# Side-chain swaps in a nanobody against a Xanthomonas lysozyme inhibitor domain

An isoleucine on a β-strand, flanked by charged side chains, marked the site studied on this C-type lysozyme inhibitor domain-containing protein from Xanthomonas. All structures and binding effects described here were computed, not measured.

Target: MGWRCGQRMIATRFDSAADALELTLEDRRLILVSAQAASGTRFADAQGNQFWEHAGEATLSLAGGEALKCVHEATTTIG

Starting nanobody: QVQLQESGGGLVQPGGSLRLSCAASGTISFSGLVGWYRQAPGKERELVASILSSGFTSYAESVEGRFTISRDNVKNTLYLQMNSLKPEDTAMYYCRDQKTGSWGQGTQVTVSS

Predicted complex (target, then binder):
Amino acid sequence: MGWRCGQRMIATRFDSAADALELTLEDRRLILVSAQAASGTRFADAQGNQFWEHAGEATLSLAGGEALKCVHEATTTIG
Amino acid sequence: QVQLQESGGGLVQPGGSLRLSCAASGTISFSGLVGWYRQAPGKERELVASILSSGFTSYAESVEGRFTISRDNVKNTLYLQMNSLKPEDTAMYYCRDQKTGSWGQGTQVTVSS
């Protein structure tokens, strides 16, 4: 699944067996596990990276304080 | 329930290599997400590397390019190849199956001249 987050393109793939999200951002690879959320779907790791989807939009929060608003793109393959 | 057993630790000089193994006991394959953690004395346990059953991997920045996580589904074993070892890599290394939250007992890695 492709997302545009600011000027960046990212790809996500849900792994249902692991209940985890594969996330590729440029040359960075993150594995985010399903996490508790009041609304929508949230994935996070222990390093402070998070992907939180709600109502067709998402927020990508990276360790180091960068937070990007993400919108769903038509199918775009990254990598 | 999965029981995890780490092995392959030891004493090595800086720049050396070690290969850690983690075997899952019983009949259960590793879950979809497994990883290696480490803990030095007086420090918090930290994630070193993780791998999904799809083969997708992620590494801590401090080990990127030096460590390689892999899994052997036939042997039901998780590996960590550790190259270019530094004194800062000295720690007890643990494997963990994310789904069960299970930890192994650990294997000591000591890097010193």

Numbering is sequential along each chain, rather than following an antibody scheme. The target's isoleucine, Ile31, was initially covered by nanobody Leu33 in CDR1 and Leu52, Phe56 and Ser58 in CDR2. Nanobody Ser54 hydrogen-bonded to target Glu22, and Ser58 to the backbone of target Arg29. All swaps were in the nanobody, and each mutant was built on and compared with the reference, the best design at that point.

## 1. F56E and T57E

The CDR2 mutant F56E/T57E ranked far worse and could not be placed reliably. Phe56 had lain against target Glu22, Arg29 and Ile31, while Thr57 only grazed the site. The glutamates probably sacrificed nonpolar cover and brought repulsion near Glu22.

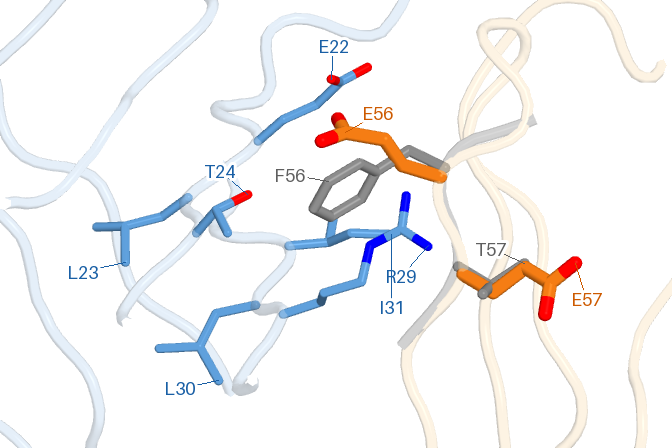
F56E and T57E overlaid on the reference pose near target Glu22, Arg29 and Ile31, with old side chains gray, new ones orange and target residues blue. The close-ups each come from a single predicted structure, whose polar contacts are dashed; the text counts only contacts that most of the models share.

## 2. S50G, I51M and F56H

With S50G, I51M and F56H, the modelled interface deteriorated sharply, leaving no dependable pose. Nanobody Ser50 and Ile51 had only brushed target Ile31, so suspicion fell on position 56, where histidine offered a smaller, more polar ring.

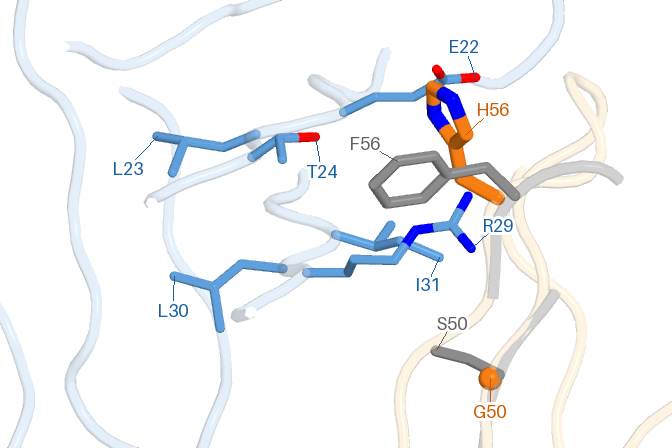
F56H and S50G overlaid on the reference pose near target Glu22, Arg29 and Ile31.

## 3. G32P, T57A and Q98E

The mutant G32P/T57A/Q98E ranked better and became the reference. In CDR1, Gly32 had scarcely reached target Ala18, whereas Pro32 rested against Ala17 and Ala18. Its compact ring plausibly suited these methyl groups and stiffened the loop. Ala57 remained peripheral, and Glu98 in CDR3 lost the glutamine's contact with target Val33. No swap could be credited individually.

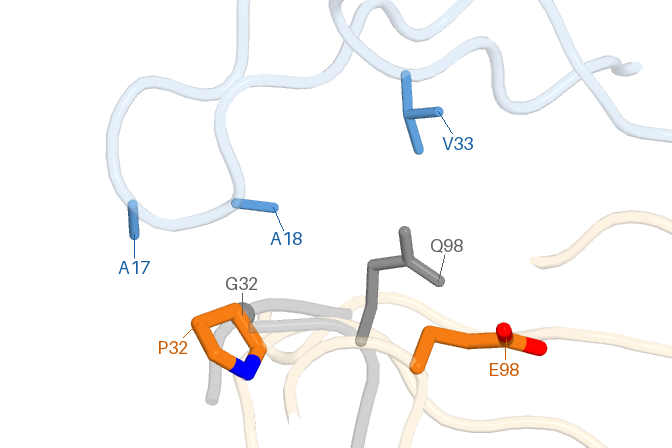
G32P and Q98E with target Ala17, Ala18 and Val33.

## 4. P32D, L52F and F56N

Together, P32D, L52F and F56N gave a far poorer predicted binder of uncertain placement. Aspartate and asparagine replaced rings that had covered the target's alanines and Ile31, while Phe52 may have crowded the space beside target Glu22.

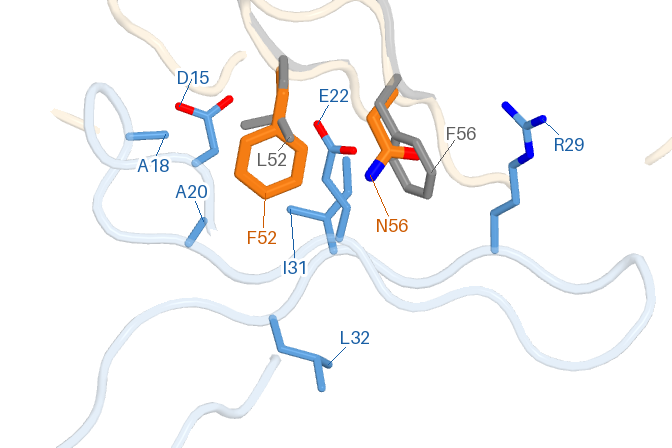
F56N and L52F overlaid on the reference pose near target Glu22, Arg29 and Ile31.

## 5. I51A and L52E

I51A with L52E was far inferior by the score, and no convincing complex emerged. Leu52 had leaned on target Glu22 and Ile31, so glutamate probably set like charges together. Shortening the largely uninvolved Ile51 may have loosened CDR2 itself.

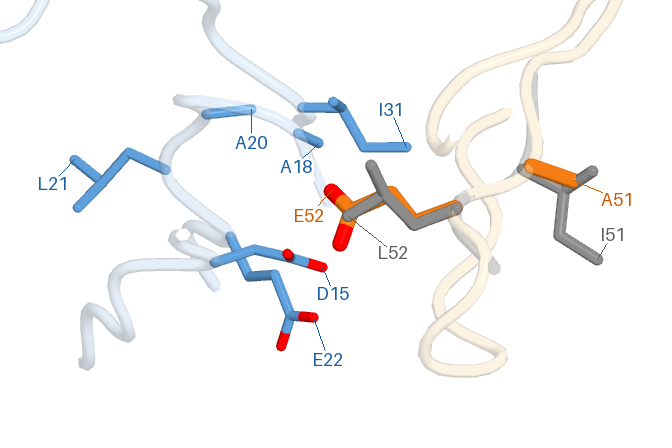
L52E and I51A overlaid on the reference pose near target Glu22 and Ile31.

## 6. L33P and S54A

The swaps L33P and S54A were predicted to destabilize the complex greatly, and its geometry became uncertain. Alanine lacked the hydroxyl that had bonded to target Glu22, and proline was unlikely to reproduce leucine's reach to target Ile31.

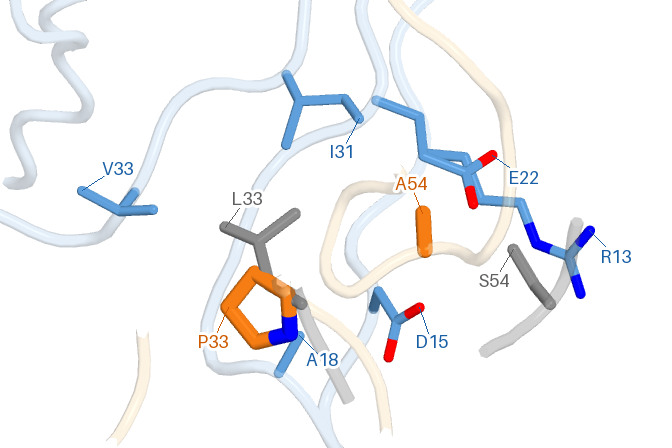
S54A and L33P overlaid on the reference pose near target Glu22 and Ile31.

## 7. I51W, S54T and F56L

Combining I51W, S54T and F56L produced a mutant that ranked far worse, without a trustworthy pose. Threonine kept a hydroxyl and leucine stayed hydrophobic, so shape may have mattered around target Glu22, although bulky Trp51 could equally have distorted CDR2.

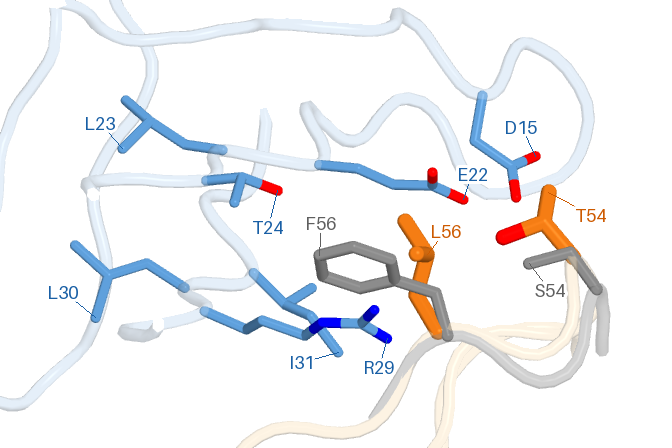
F56L and S54T overlaid on the reference pose near target Glu22, Arg29 and Ile31.

## 8. L52T and F56Y

The pair L52T/F56Y made a much poorer predicted binder, with no credible arrangement on the target. Both original side chains had covered target Glu22 and Ile31, and their hydroxyl-bearing replacements may have been costly to bury.

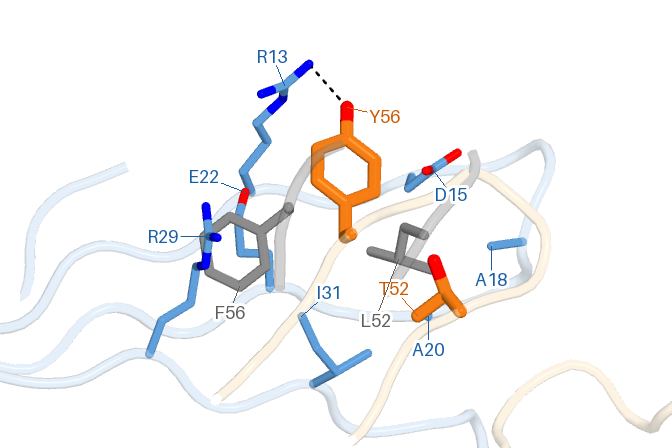
F56Y and L52T with target Glu22, Arg29 and Ile31.

## 9. S50G, S54P and A57T

After S50G, S54P and A57T, the modelled interface deteriorated severely and could not be defined. Thr57 had been tolerated in the starting design. Likelier causes were Pro54, which could not donate a hydrogen bond to target Glu22, or added flexibility at Gly50.

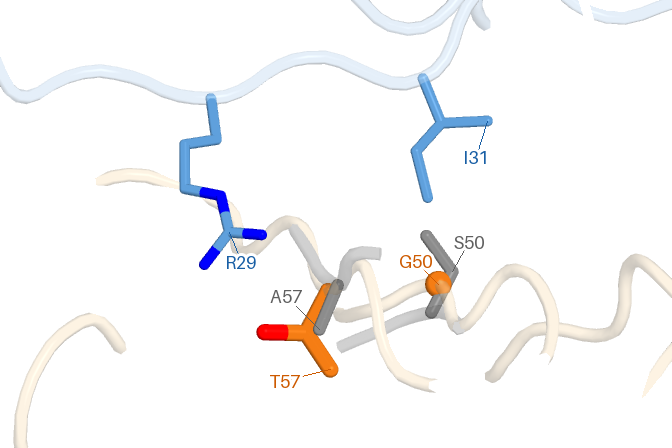
A57T and S50G with target Arg29 and Ile31.

## 10. L52D, S54D and F56L

The mutant L52D/S54D/F56L ranked far worse, its position unresolved. All the replaced residues had contacted target Glu22, and the aspartates presumably repelled that carboxylate.

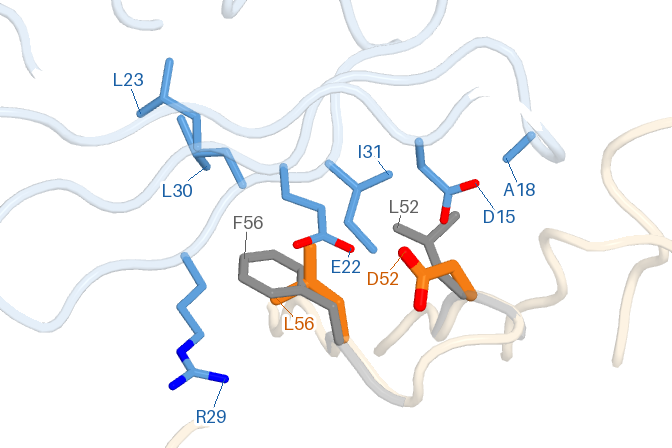
F56L and L52D overlaid on the reference pose near target Asp15, Arg29 and Ile31.

## 11. S50Y and L52A

S50Y with L52A was inferior by the score. Tyr50 pressed against target Ile31, which serine had only skimmed, but Ala52 made merely glancing contact with target Asp15, Glu22 and Ile31. Nanobody Ser58 also lost its backbone hydrogen bond to target Arg29. The added ring apparently could not offset these losses.

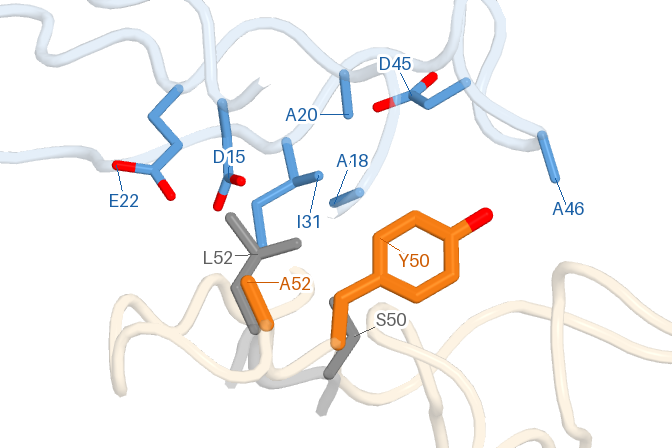
L52A and S50Y with target Asp15, Glu22 and Ile31.

## 12. I51P and S54H

Introducing I51P and S54H was predicted to destabilize the complex strongly, and no reliable pose remained. Histidine may have been too large to repeat serine's bond to target Glu22, while proline could have bent the CDR2 backbone.

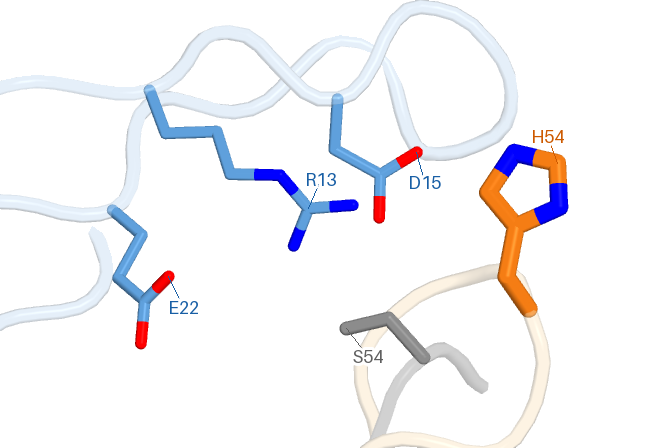
S54H with target Arg13, Asp15 and Glu22.

## 13. L33Y and F56I

The mutant L33Y/F56I was a far poorer predicted binder whose docking stayed doubtful. Both positions had covered target Ile31. Tyrosine added a polar tip, and branched isoleucine probably could not span Glu22 and Arg29 as the flat ring had.

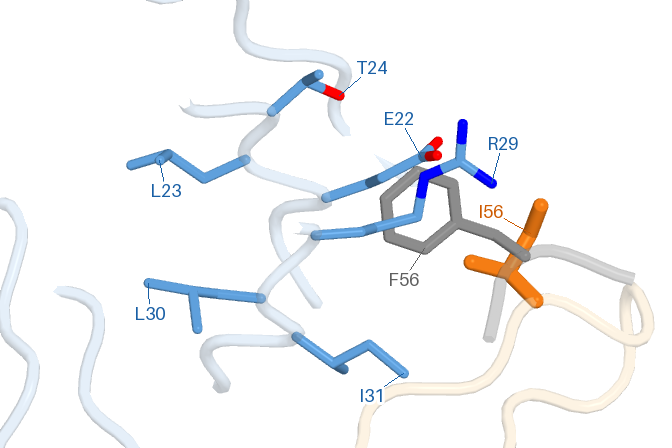
F56I with target Glu22, Arg29 and Ile31.

## 14. F30L and L33F

With the CDR1 swaps F30L and L33F, the modelled interface improved, and this mutant became the reference. Phe33 kept leucine's contact with target Ile31 and extended to target Val33, plausibly covering more hydrophobic surface. Nanobody Leu52 gained contact with target Asp15, and Lys99 in CDR3 settled against target Ala18, hydrogen-bonding to its backbone. Nanobody position 30 made no lasting contact before or after, though an indirect contribution remained possible.

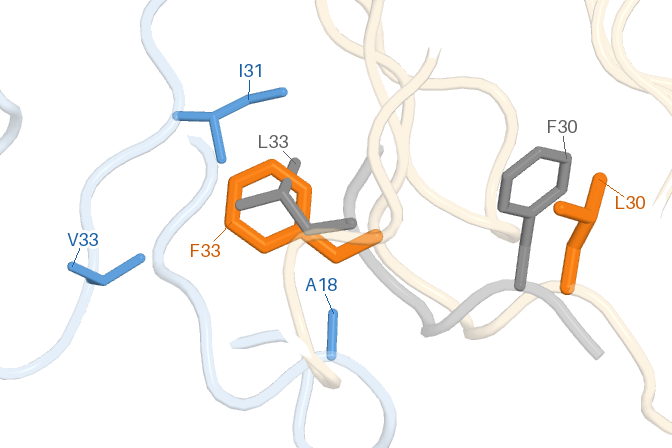
L33F and F30L with target Ala18, Ile31 and Val33.

## 15. I28G and S50Q

I28G with S50Q was superior by the score and was carried forward. Position 28 in CDR1 stayed clear of the target, and Gln50, like serine, only grazed target Ile31. Nanobody Lys99 shifted its backbone hydrogen bond from target Ala18 to Ala17. The contacts did not clearly explain the gain.

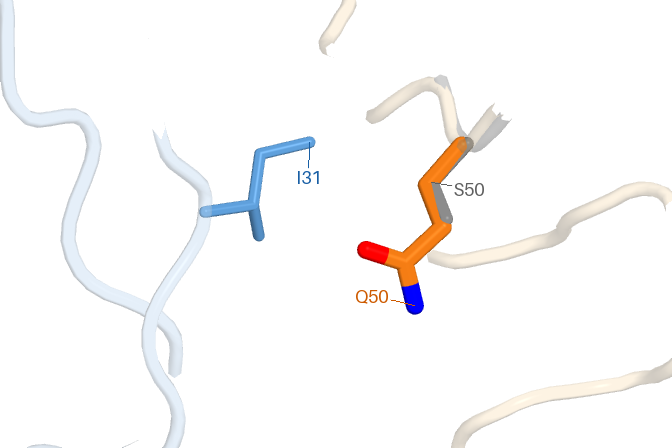
S50Q with target Ile31.

## 16. F33V and S58V

The mutant F33V/S58V ranked far worse. Nanobody Val33 still met target Val33 but no longer reached Ile31. Val58 lay against target Arg29, Leu30 and Ile31, without serine's backbone hydrogen bond. Nanobody Pro32 and Lys99 both lost target Ala17, and Lys99 its packing against Ala18. New bonds from Lys99 to the target backbone at Ala18 and Asp19, and contact between nanobody Leu47 and target Gln47, apparently did not compensate.

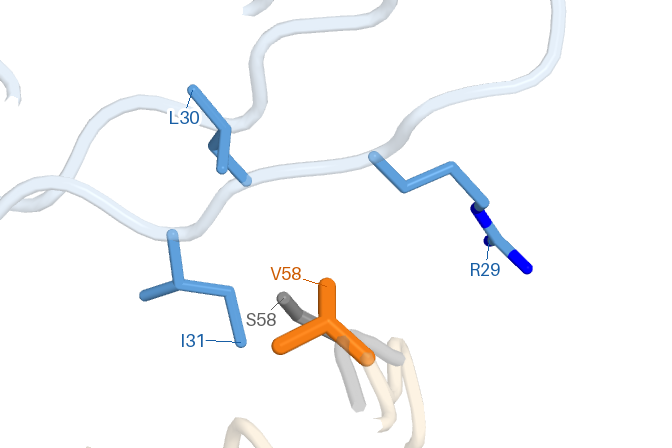
S58V with target Arg29, Leu30 and Ile31.

## What the predictions favored

Mutant 15 was the best overall, with a confidently modelled interface, and ranked far better than the start. It carried I28G, F30L, G32P, L33F, S50Q, T57A and Q98E.

Final nanobody: QVQLQESGGGLVQPGGSLRLSCAASGTGSLSPFVGWYRQAPGKERELVAQILSSGFASYAESVEGRFTISRDNVKNTLYLQMNSLKPEDTAMYYCRDEKTGSWGQGTQVTVSS

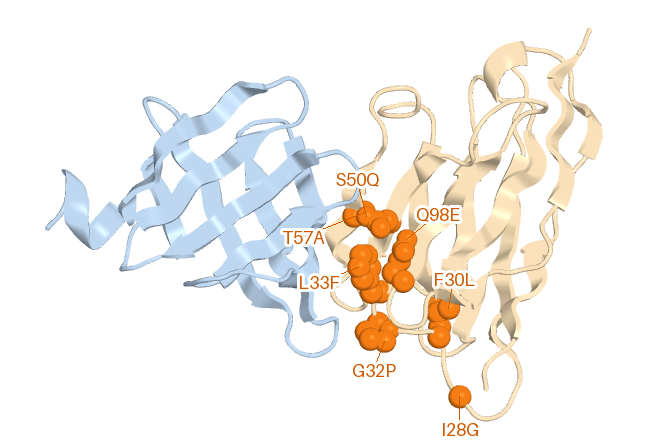
The final complex, with the target pale blue, the nanobody pale orange and side chains differing from the start as orange spheres.

The predictions favored hydrophobic cover of target Ile31 by nanobody Phe33, Leu52 and Phe56, with Phe33 also reaching target Val33. Small hydroxyl side chains suited the polar anchors, Ser54 bonding to target Glu22 and Ser58 to the Arg29 backbone. Compact Pro32 and hydrogen-bonding Lys99 engaged the target's Ala17–Ala18 loop.

Disfavored designs placed acids near target Glu22, shortened the side chains over Ile31 or removed either serine's hydroxyl. Every mutant altering nanobody Ile51, Leu52, Ser54 or Phe56 ranked worse, even with conservative swaps. Because swaps always came in groups, these preferences remained inferences.